The target is a carrier domain-containing protein from Paraburkholderia, with the sequence: MTDFAVSIPVFTEQKGKRHTMRERIIKIIWSAIDRENDLRDTPIDVSAGEDTQLYGLNGQVDSLGLVSLVVEVESEIERKLGASVTLVSDRAMSARRSPFATIASLADYALSLTSEVTGV

The starting binder is a nanobody with the sequence: QVQLVESGGGLVQAGGSLRLSCAASGYTSSIRASGWYRQAPGKERELVAGIFTKYSFTYYADSVKGRFTISRDNAKNTVYLQMNSLKPEDTAVYYCAAYSFGGSLSLYWGQGTQVTVSS

The site is largely helical. On the target, Leu64, Val67 and Val71 form a hydrophobic patch, with Ser63 and Ser68 alongside and acidic residues such as Glu36, Asp62 and Asp90 around it. The nanobody meets this surface with its three complementarity-determining regions (CDRs) and part of its framework. Residues are numbered sequentially along each chain, without an antibody numbering scheme.

Structures and outcomes are all computed rather than measured, with each effect reflecting how a model rates the predicted interface. Every trial is compared with the parent sequence, meaning the best design up to that point.

The first trial changes Phe52 to Leu and Tyr55 to Arg, and the variant is predicted to be a much weaker binder than its parent. Both positions lie in CDR2, where Phe52 rests against target Leu64 and Val67, and Tyr55 against target Val88. The variant cannot be placed on the target with confidence. Removing aromatic rings from nonpolar partners is a plausible cause, although the two mutations cannot be judged separately.

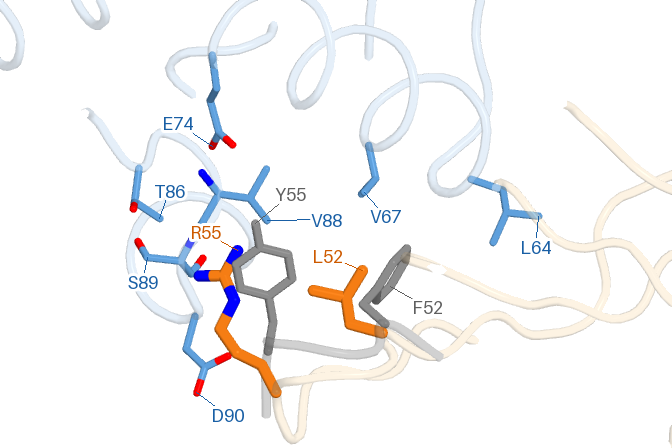
Phe52 to Leu and Tyr55 to Arg are overlaid on the parent's pose, with old side chains in gray, new ones in orange and target residues, including Leu64, Val67 and Val88, in blue. The close-ups each come from a single predicted structure, whose polar contacts are dashed; the text counts only contacts that most of the models share.

For Ala97 to Trp with Leu105 to Gln, both in CDR3, predicted binding is sharply down. In the parent, Ala97 only grazes target Leu64, while Leu105 lies against target Leu39. No reliable arrangement emerges for the variant. Tryptophan may be too large for a space that holds a methyl group, and glutamine makes a hydrophobic contact more polar, so either could contribute.

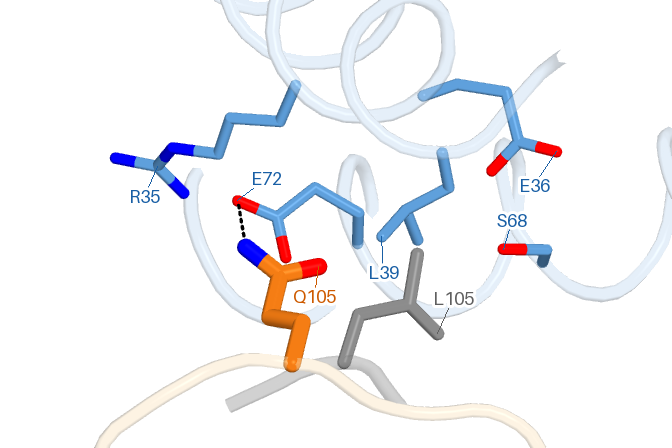
Leu105 to Gln is shown near target Arg35, Glu36 and Leu39.

With Phe52 to Asn and Tyr59 to Gln, the modelled complex seems far more loosely bound. These CDR2 rings cover neighboring parts of the target: Phe52 meets its Leu64 and Val67, and Tyr59 its Ser63. The variant's position is uncertain, but small polar amides would probably cover this stretch of helix less well than the rings do.

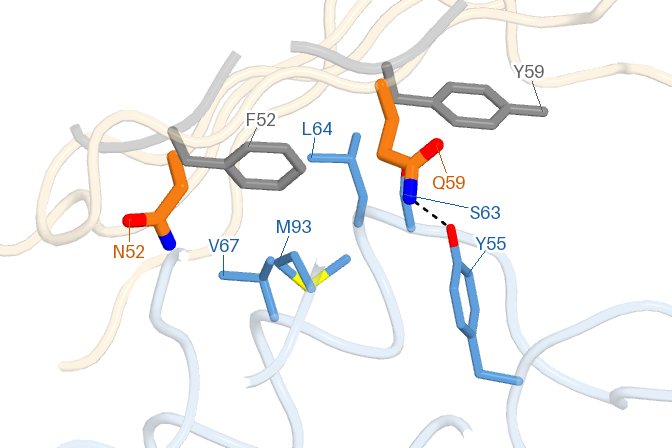
Phe52 to Asn and Tyr59 to Gln appear beside target Ser63, Leu64 and Val67.

In silico, Ala33 to Gly with Phe57 to Leu should lower affinity for the target. Ala33 in CDR1 packs against target Leu64, which glycine hardly reaches. In CDR2, Phe57 touches target Val88, Asp90 and Met93, whereas leucine touches target Val88 and Ser89. Both mutations shrink a side chain, and the loss of packing at either position may explain the decline.

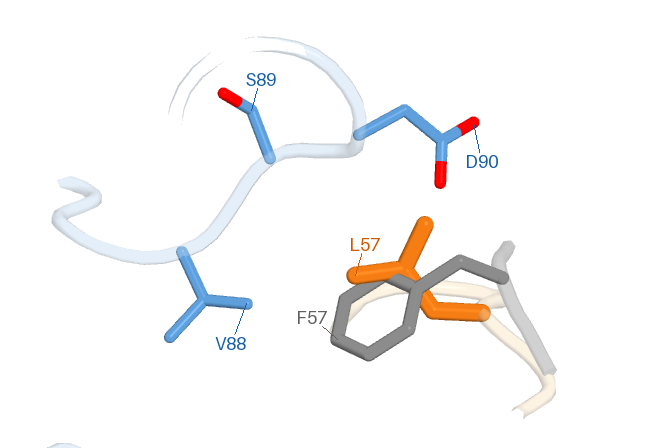
Phe57 to Leu is shown with target Val88, Ser89 and Asp90, the old binder overlaid on the new pose.

The model estimates that Tyr55 to His with Tyr59 to Trp greatly diminishes binding. The parent's tyrosines contact target Val88 and Ser63, respectively, and the variant has no dependable pose from which to read new contacts. Both replacements are aromatic, which suggests that at least one position is sensitive to the size or polarity of its ring.

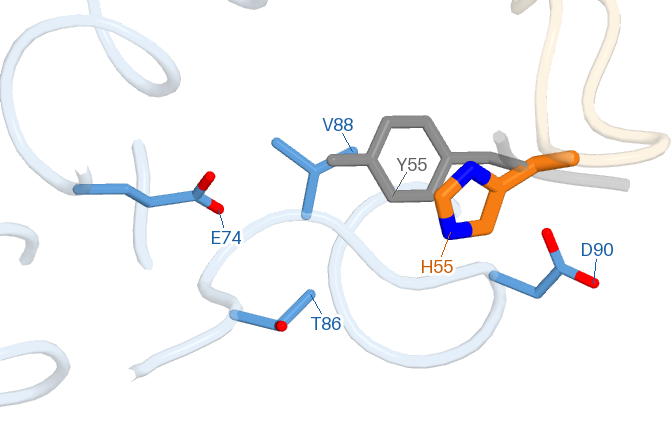
Tyr55 to His is overlaid on the parent's pose near target Glu74, Thr86 and Val88.

Arg32 to Leu with Ala33 to Ile, both in CDR1, appears highly beneficial to predicted binding. Residue 32 only brushes target Val71, before and after. Residue 33 changes more: alanine reaches only target Leu64, while isoleucine also packs against target Val67 and Ser68. Elsewhere, the binder's Tyr99 loses contact with target Gly65. A branched hydrophobic side chain filling space over the helix is the likeliest explanation, though removal of the arginine may also matter. This variant becomes the parent sequence.

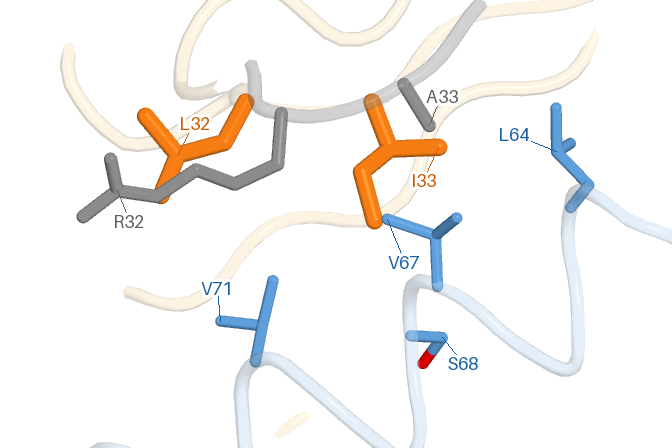
Arg32 to Leu and Ala33 to Ile are shown with target Leu64, Val67, Ser68 and Val71.

Built from this parent, the variant with Lys54 to Asp and Tyr55 to Phe is predicted to be by far the weaker binder. Lys54 in CDR2 forms a salt bridge with target Glu74. In the current parent, Tyr55 hydrogen bonds to the same glutamate and lies among target Val67, Val71, Thr86 and Val88. The variant finds no convincing placement. Aspartate would bring a like charge toward the glutamate, and phenylalanine lacks the bonding hydroxyl, so both mutations may disrupt the same polar anchor.

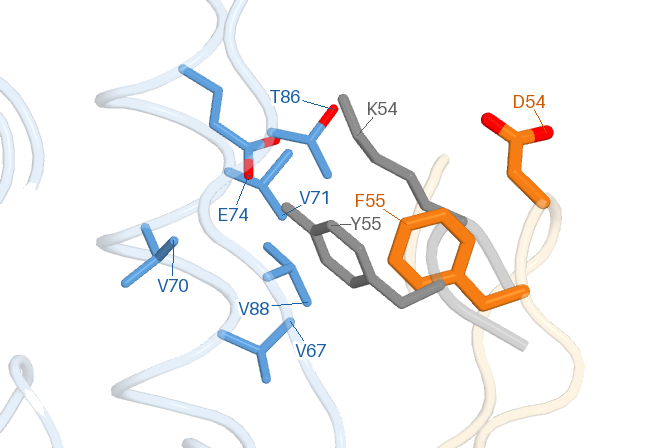
Lys54 to Asp and Tyr55 to Phe appear near target Val71, Glu74 and Val88.

For Tyr55 to Asn alone, the prediction is a steep fall in binding. The model can no longer settle on a pose, and here the effect belongs to a single position. Asparagine can donate a hydrogen bond, but it is probably too short to span the target's valines and reach its Glu74 as tyrosine does.

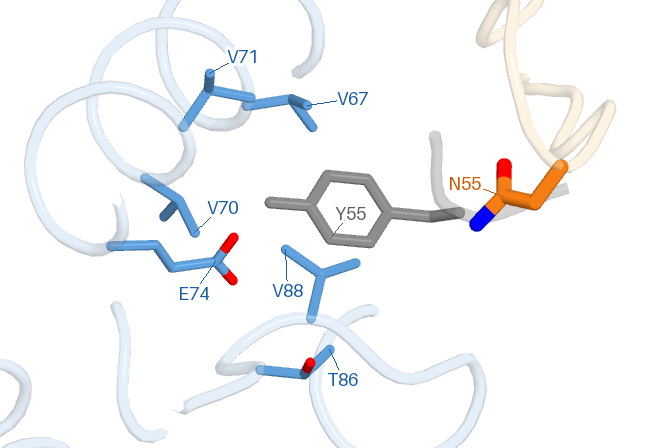
Tyr55 to Asn is overlaid on the parent's pose among target Val67, Val71, Glu74 and Val88.

With Phe57 to Gly and Tyr99 to Phe, the computed complex seems much more loosely bound. Phe57 lies against target Asp90. Tyr99 in CDR3 hydrogen bonds to target Glu36 and contacts target Leu39, Leu64 and Ser68. The variant's own contacts cannot be assigned reliably. Glycine removes a ring and may loosen CDR2, while phenylalanine gives up the hydrogen bond, and the trial does not distinguish these costs.

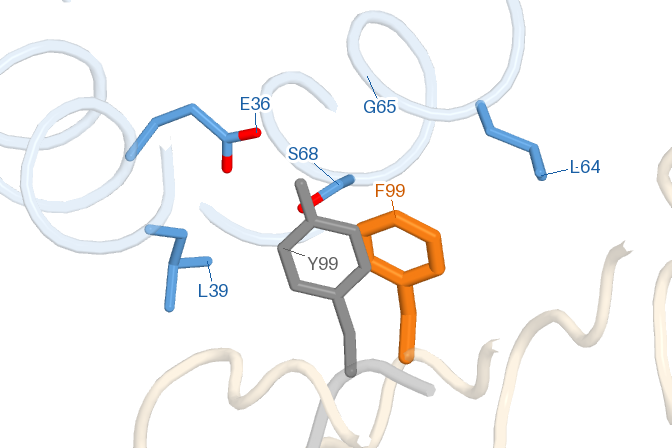
Tyr99 to Phe is shown with target Glu36, Leu39, Leu64 and Ser68.

By computation, Tyr55 to Arg should greatly lower affinity. Arginine might seem a natural partner for target Glu74, yet the variant yields no trustworthy pose. Charge complementarity apparently cannot replace a rigid ring that fits among the target's valines while presenting a hydroxyl to the glutamate.

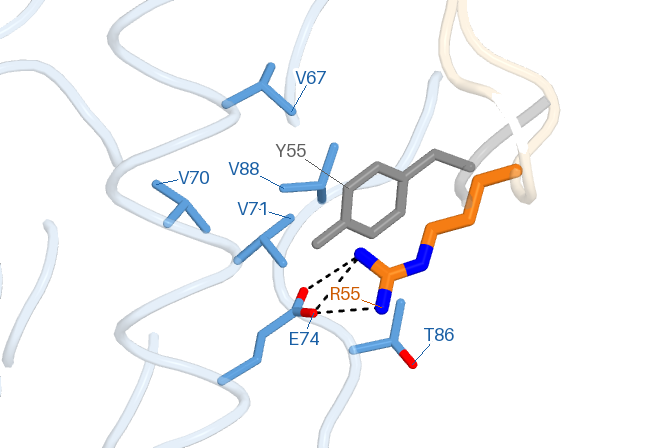
Tyr55 to Arg appears among target Val67, Val71, Glu74 and Thr86.

The model estimates that Phe57 to Asp severely diminishes binding. The parent's ring packs against target Asp90, and with aspartate in its place the binding geometry becomes uncertain. The mutation removes packing surface and would put one carboxylate near another, so repulsion may add to the cost of losing the ring.

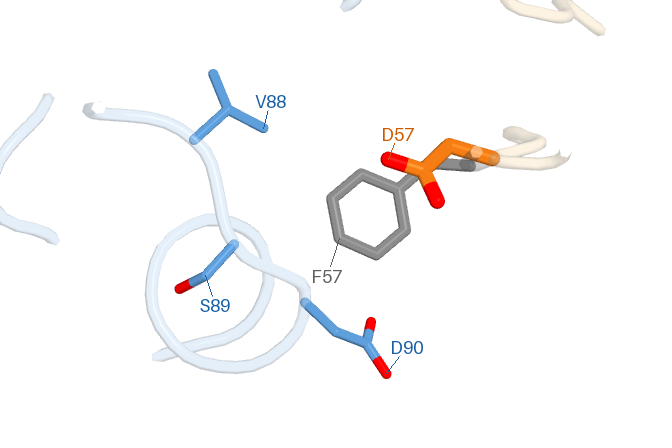
Phe57 to Asp is overlaid on the parent's pose beside target Val88, Ser89 and Asp90.

Phe52 to Tyr appears beneficial to modelled binding. The ring keeps its contacts with target Ser63, Leu64 and Val67, and the tyrosine adds hydrogen bonds to target Ser63 and to the backbone of target Ser63 and Leu64. The salt bridge from Lys54 to target Glu74 is lost, but the new bonds seem to outweigh it. This shows how a hydroxyl can engage polar groups at the edge of a hydrophobic patch while the ring keeps its packing. Tyr52 is carried into the parent sequence.

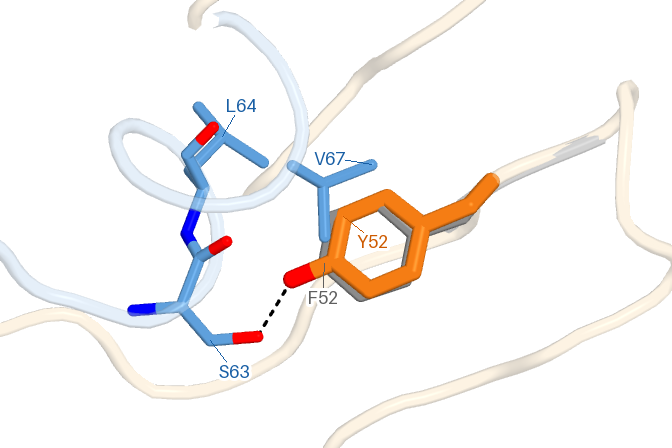
Phe52 to Tyr is shown with target Ser63, Leu64 and Val67.

The Leu105 to Gln variant of this parent is predicted to be neither appreciably stronger nor weaker. Leucine contacts target Arg35 and Leu39, whereas glutamine keeps the latter contact and hydrogen bonds to target Ser68. Nearby, the binder's Phe101 loses contact with target Glu72. The gains and losses seem to cancel, and the mutation is not kept. The result also hints that Ala97 to Trp was the damaging change in the second trial, although the parent was different then.

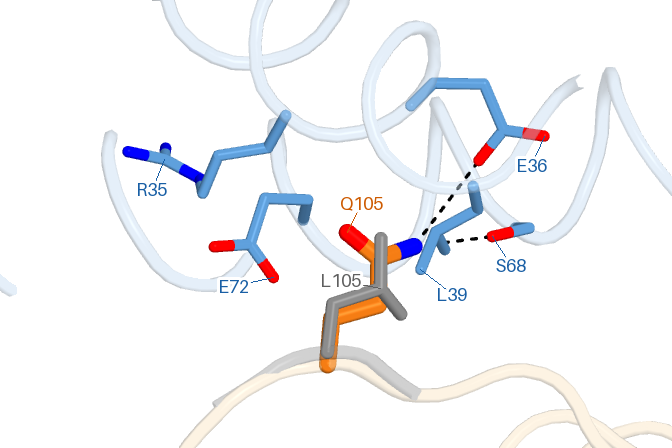
Leu105 to Gln appears with target Arg35, Leu39, Ser68 and Glu72.

For Tyr99 to Arg with Leu105 to Arg, predicted binding is up. Arg99 replaces the tyrosine's hydrogen bond to target Glu36 with salt bridges to target Glu36 and Glu72, and still lies against target Leu39 and Ser68. Arg105 gives up the leucine's packing and also pairs with target Glu72, though it comes close to the like charge of target Arg35.

Elsewhere, Lys54 regains its salt bridge with target Glu74. Tyr37 loses contact with target Leu64, Leu107 leaves target Leu39, and Tyr52 drops its bond to the backbone of target Ser63. Matching a positive CDR3 to the target's glutamates probably more than repays these losses, but neither arginine can be credited alone. Both enter the parent sequence.

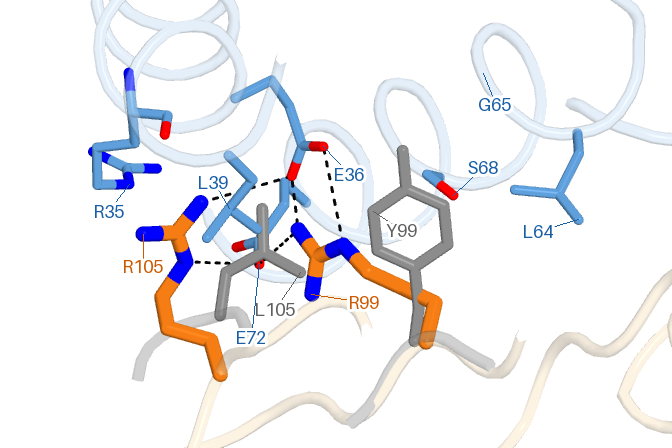
Tyr99 to Arg and Leu105 to Arg are shown with target Arg35, Glu36, Leu39 and Glu72.

With Tyr55 to Ile and Tyr59 to Leu, the predicted complex seems far less tightly bound. Leu59 still touches target Ser63, but of the broad contacts of Tyr55, isoleucine keeps only target Val88. Ile33 and Tyr52 now reach target Val71, and Tyr52 trades its hydrogen bonds at target Ser63 and Leu64 for one to target Glu74. The contacts point to position 55 as the main cost, in line with the single mutations there, although Leu59 may contribute.

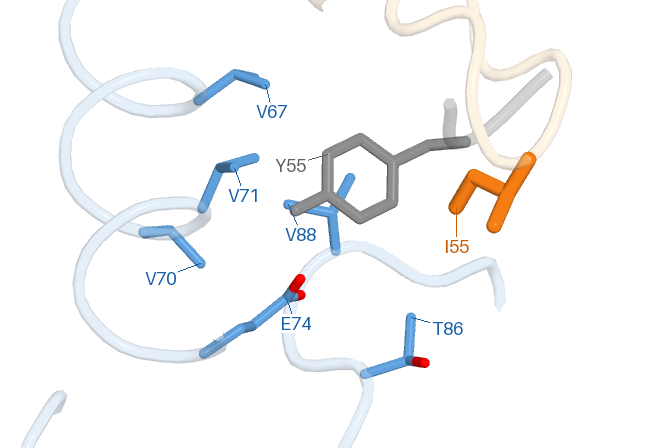
Tyr55 to Ile appears near target Val67, Val71, Glu74 and Val88.

In silico, Phe57 to Trp with Phe101 to Ser should lower affinity substantially. Tryptophan keeps the contact with target Met93 but leaves target Asp90 for target Ser63 and Val67. In CDR3, Phe101 covers target Ser68, Val71 and Glu72, whereas serine makes no lasting contact. Arg99 also shifts, gaining target Leu64 while losing target Leu39 and the salt bridge to target Glu72. Uncovering the helix at position 101 is a reasonable explanation, but the bulkier ring at 57 may share the blame.

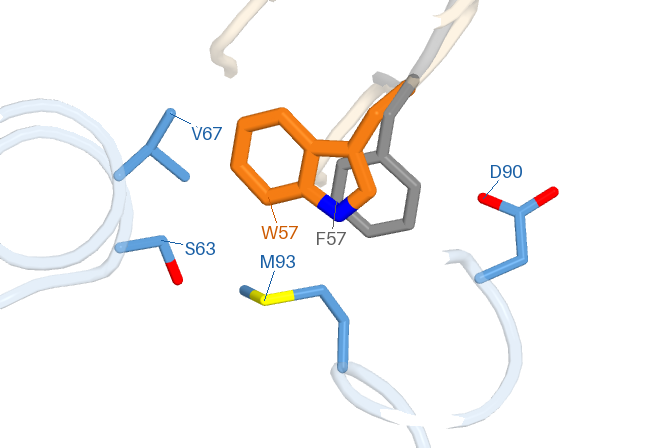
Phe57 to Trp is shown with target Ser63, Val67, Asp90 and Met93.

The model estimates that Tyr59 to Trp with Arg105 to Gly diminishes binding. Tryptophan contacts more of the target than tyrosine does, hydrogen bonding to its Ser63 and reaching its Leu64, Val67 and Met93. The binder's Tyr37 and Tyr52 also gain packing. However, Tyr52 loses its hydrogen bond to target Ser63, and framework Leu47 parts from target Asp62 and Ser63. Gly105 forfeits the salt bridge to target Glu72 and scarcely reaches target Leu39. Extra contacts at one position apparently fail to offset the losses elsewhere.

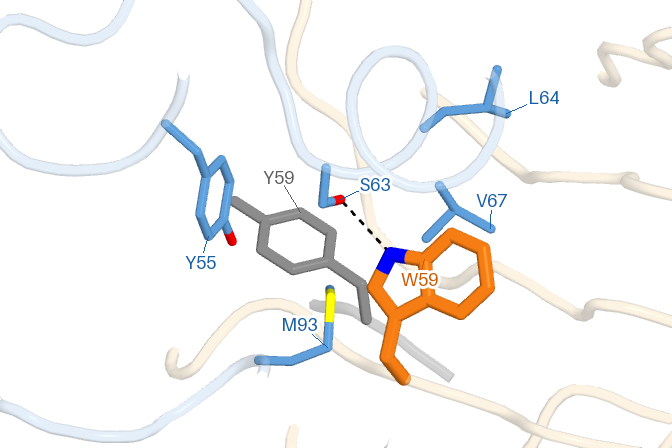
Tyr59 to Trp appears beside target Ser63, Leu64, Val67 and Met93.

Ile33 to Gln with Tyr59 to Phe appears strongly detrimental to predicted binding. In the parent, Ile33 sits against target Leu64, Val67 and Ser68, and Tyr59 against target Ser63. The variant cannot be positioned with any certainty. A polar amide probably suits the hydrophobic patch poorly, though an effect of the missing hydroxyl at 59 cannot be excluded.

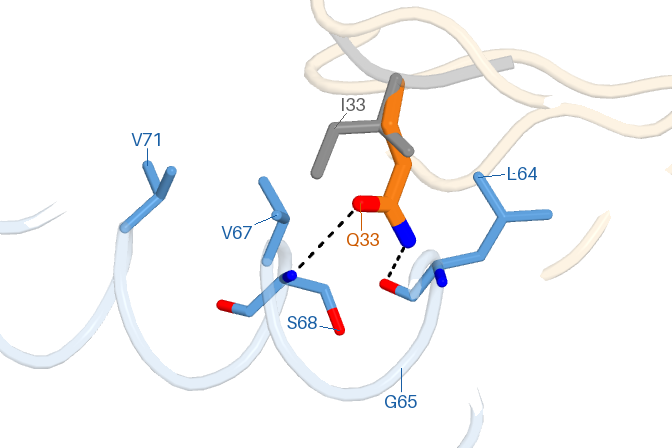
Ile33 to Gln is shown with target Leu64, Val67, Ser68 and Val71.

The best design overall carries Arg32 to Leu, Ala33 to Ile, Phe52 to Tyr, Tyr99 to Arg and Leu105 to Arg. Its interface is modelled with confidence, and it is predicted to bind far better than the starting nanobody. Its sequence is: QVQLVESGGGLVQAGGSLRLSCAASGYTSSILISGWYRQAPGKERELVAGIYTKYSFTYYADSVKGRFTISRDNAKNTVYLQMNSLKPEDTAVYYCAARSFGGSRSLYWGQGTQVTVSS

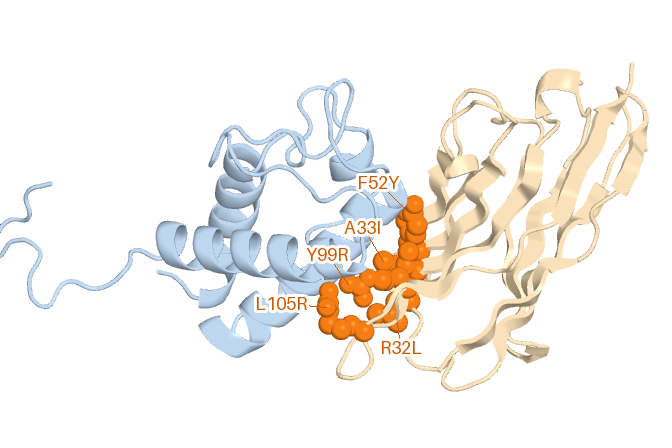
The whole final complex has the target in pale blue, the binder in pale orange and the side chains that differ from the start as orange spheres.

Against this target, the predictions favor a binder that covers the hydrophobic patch of Leu64, Val67 and Val71 and satisfies the polar groups around it. On the binder, that means a branched hydrophobic residue at 33, a tyrosine at 52 to combine packing with hydrogen bonds, and a tyrosine at 55 to lie among the target's valines and reach its Glu74. Phenylalanines at 57 and 101 and a tyrosine at 59 extend the packing, although the evidence for 59 and 101 comes only from paired mutations. Framework Tyr37 and Leu47, which no trial changes, meet the target around its Asp62.

At the acidic rim, the predictions favor well-placed positive charge, with Lys54 facing target Glu74, Arg99 facing target Glu36 and Glu72, and Arg105 sharing the latter. They disfavor every tested replacement of Tyr55, even a positive one, and an acidic residue at 57 beside target Asp90. The paired mutations also argue against a bulky residue at 97 and against small or polar substitutes for the side chains that pack at 33, 52 and 101.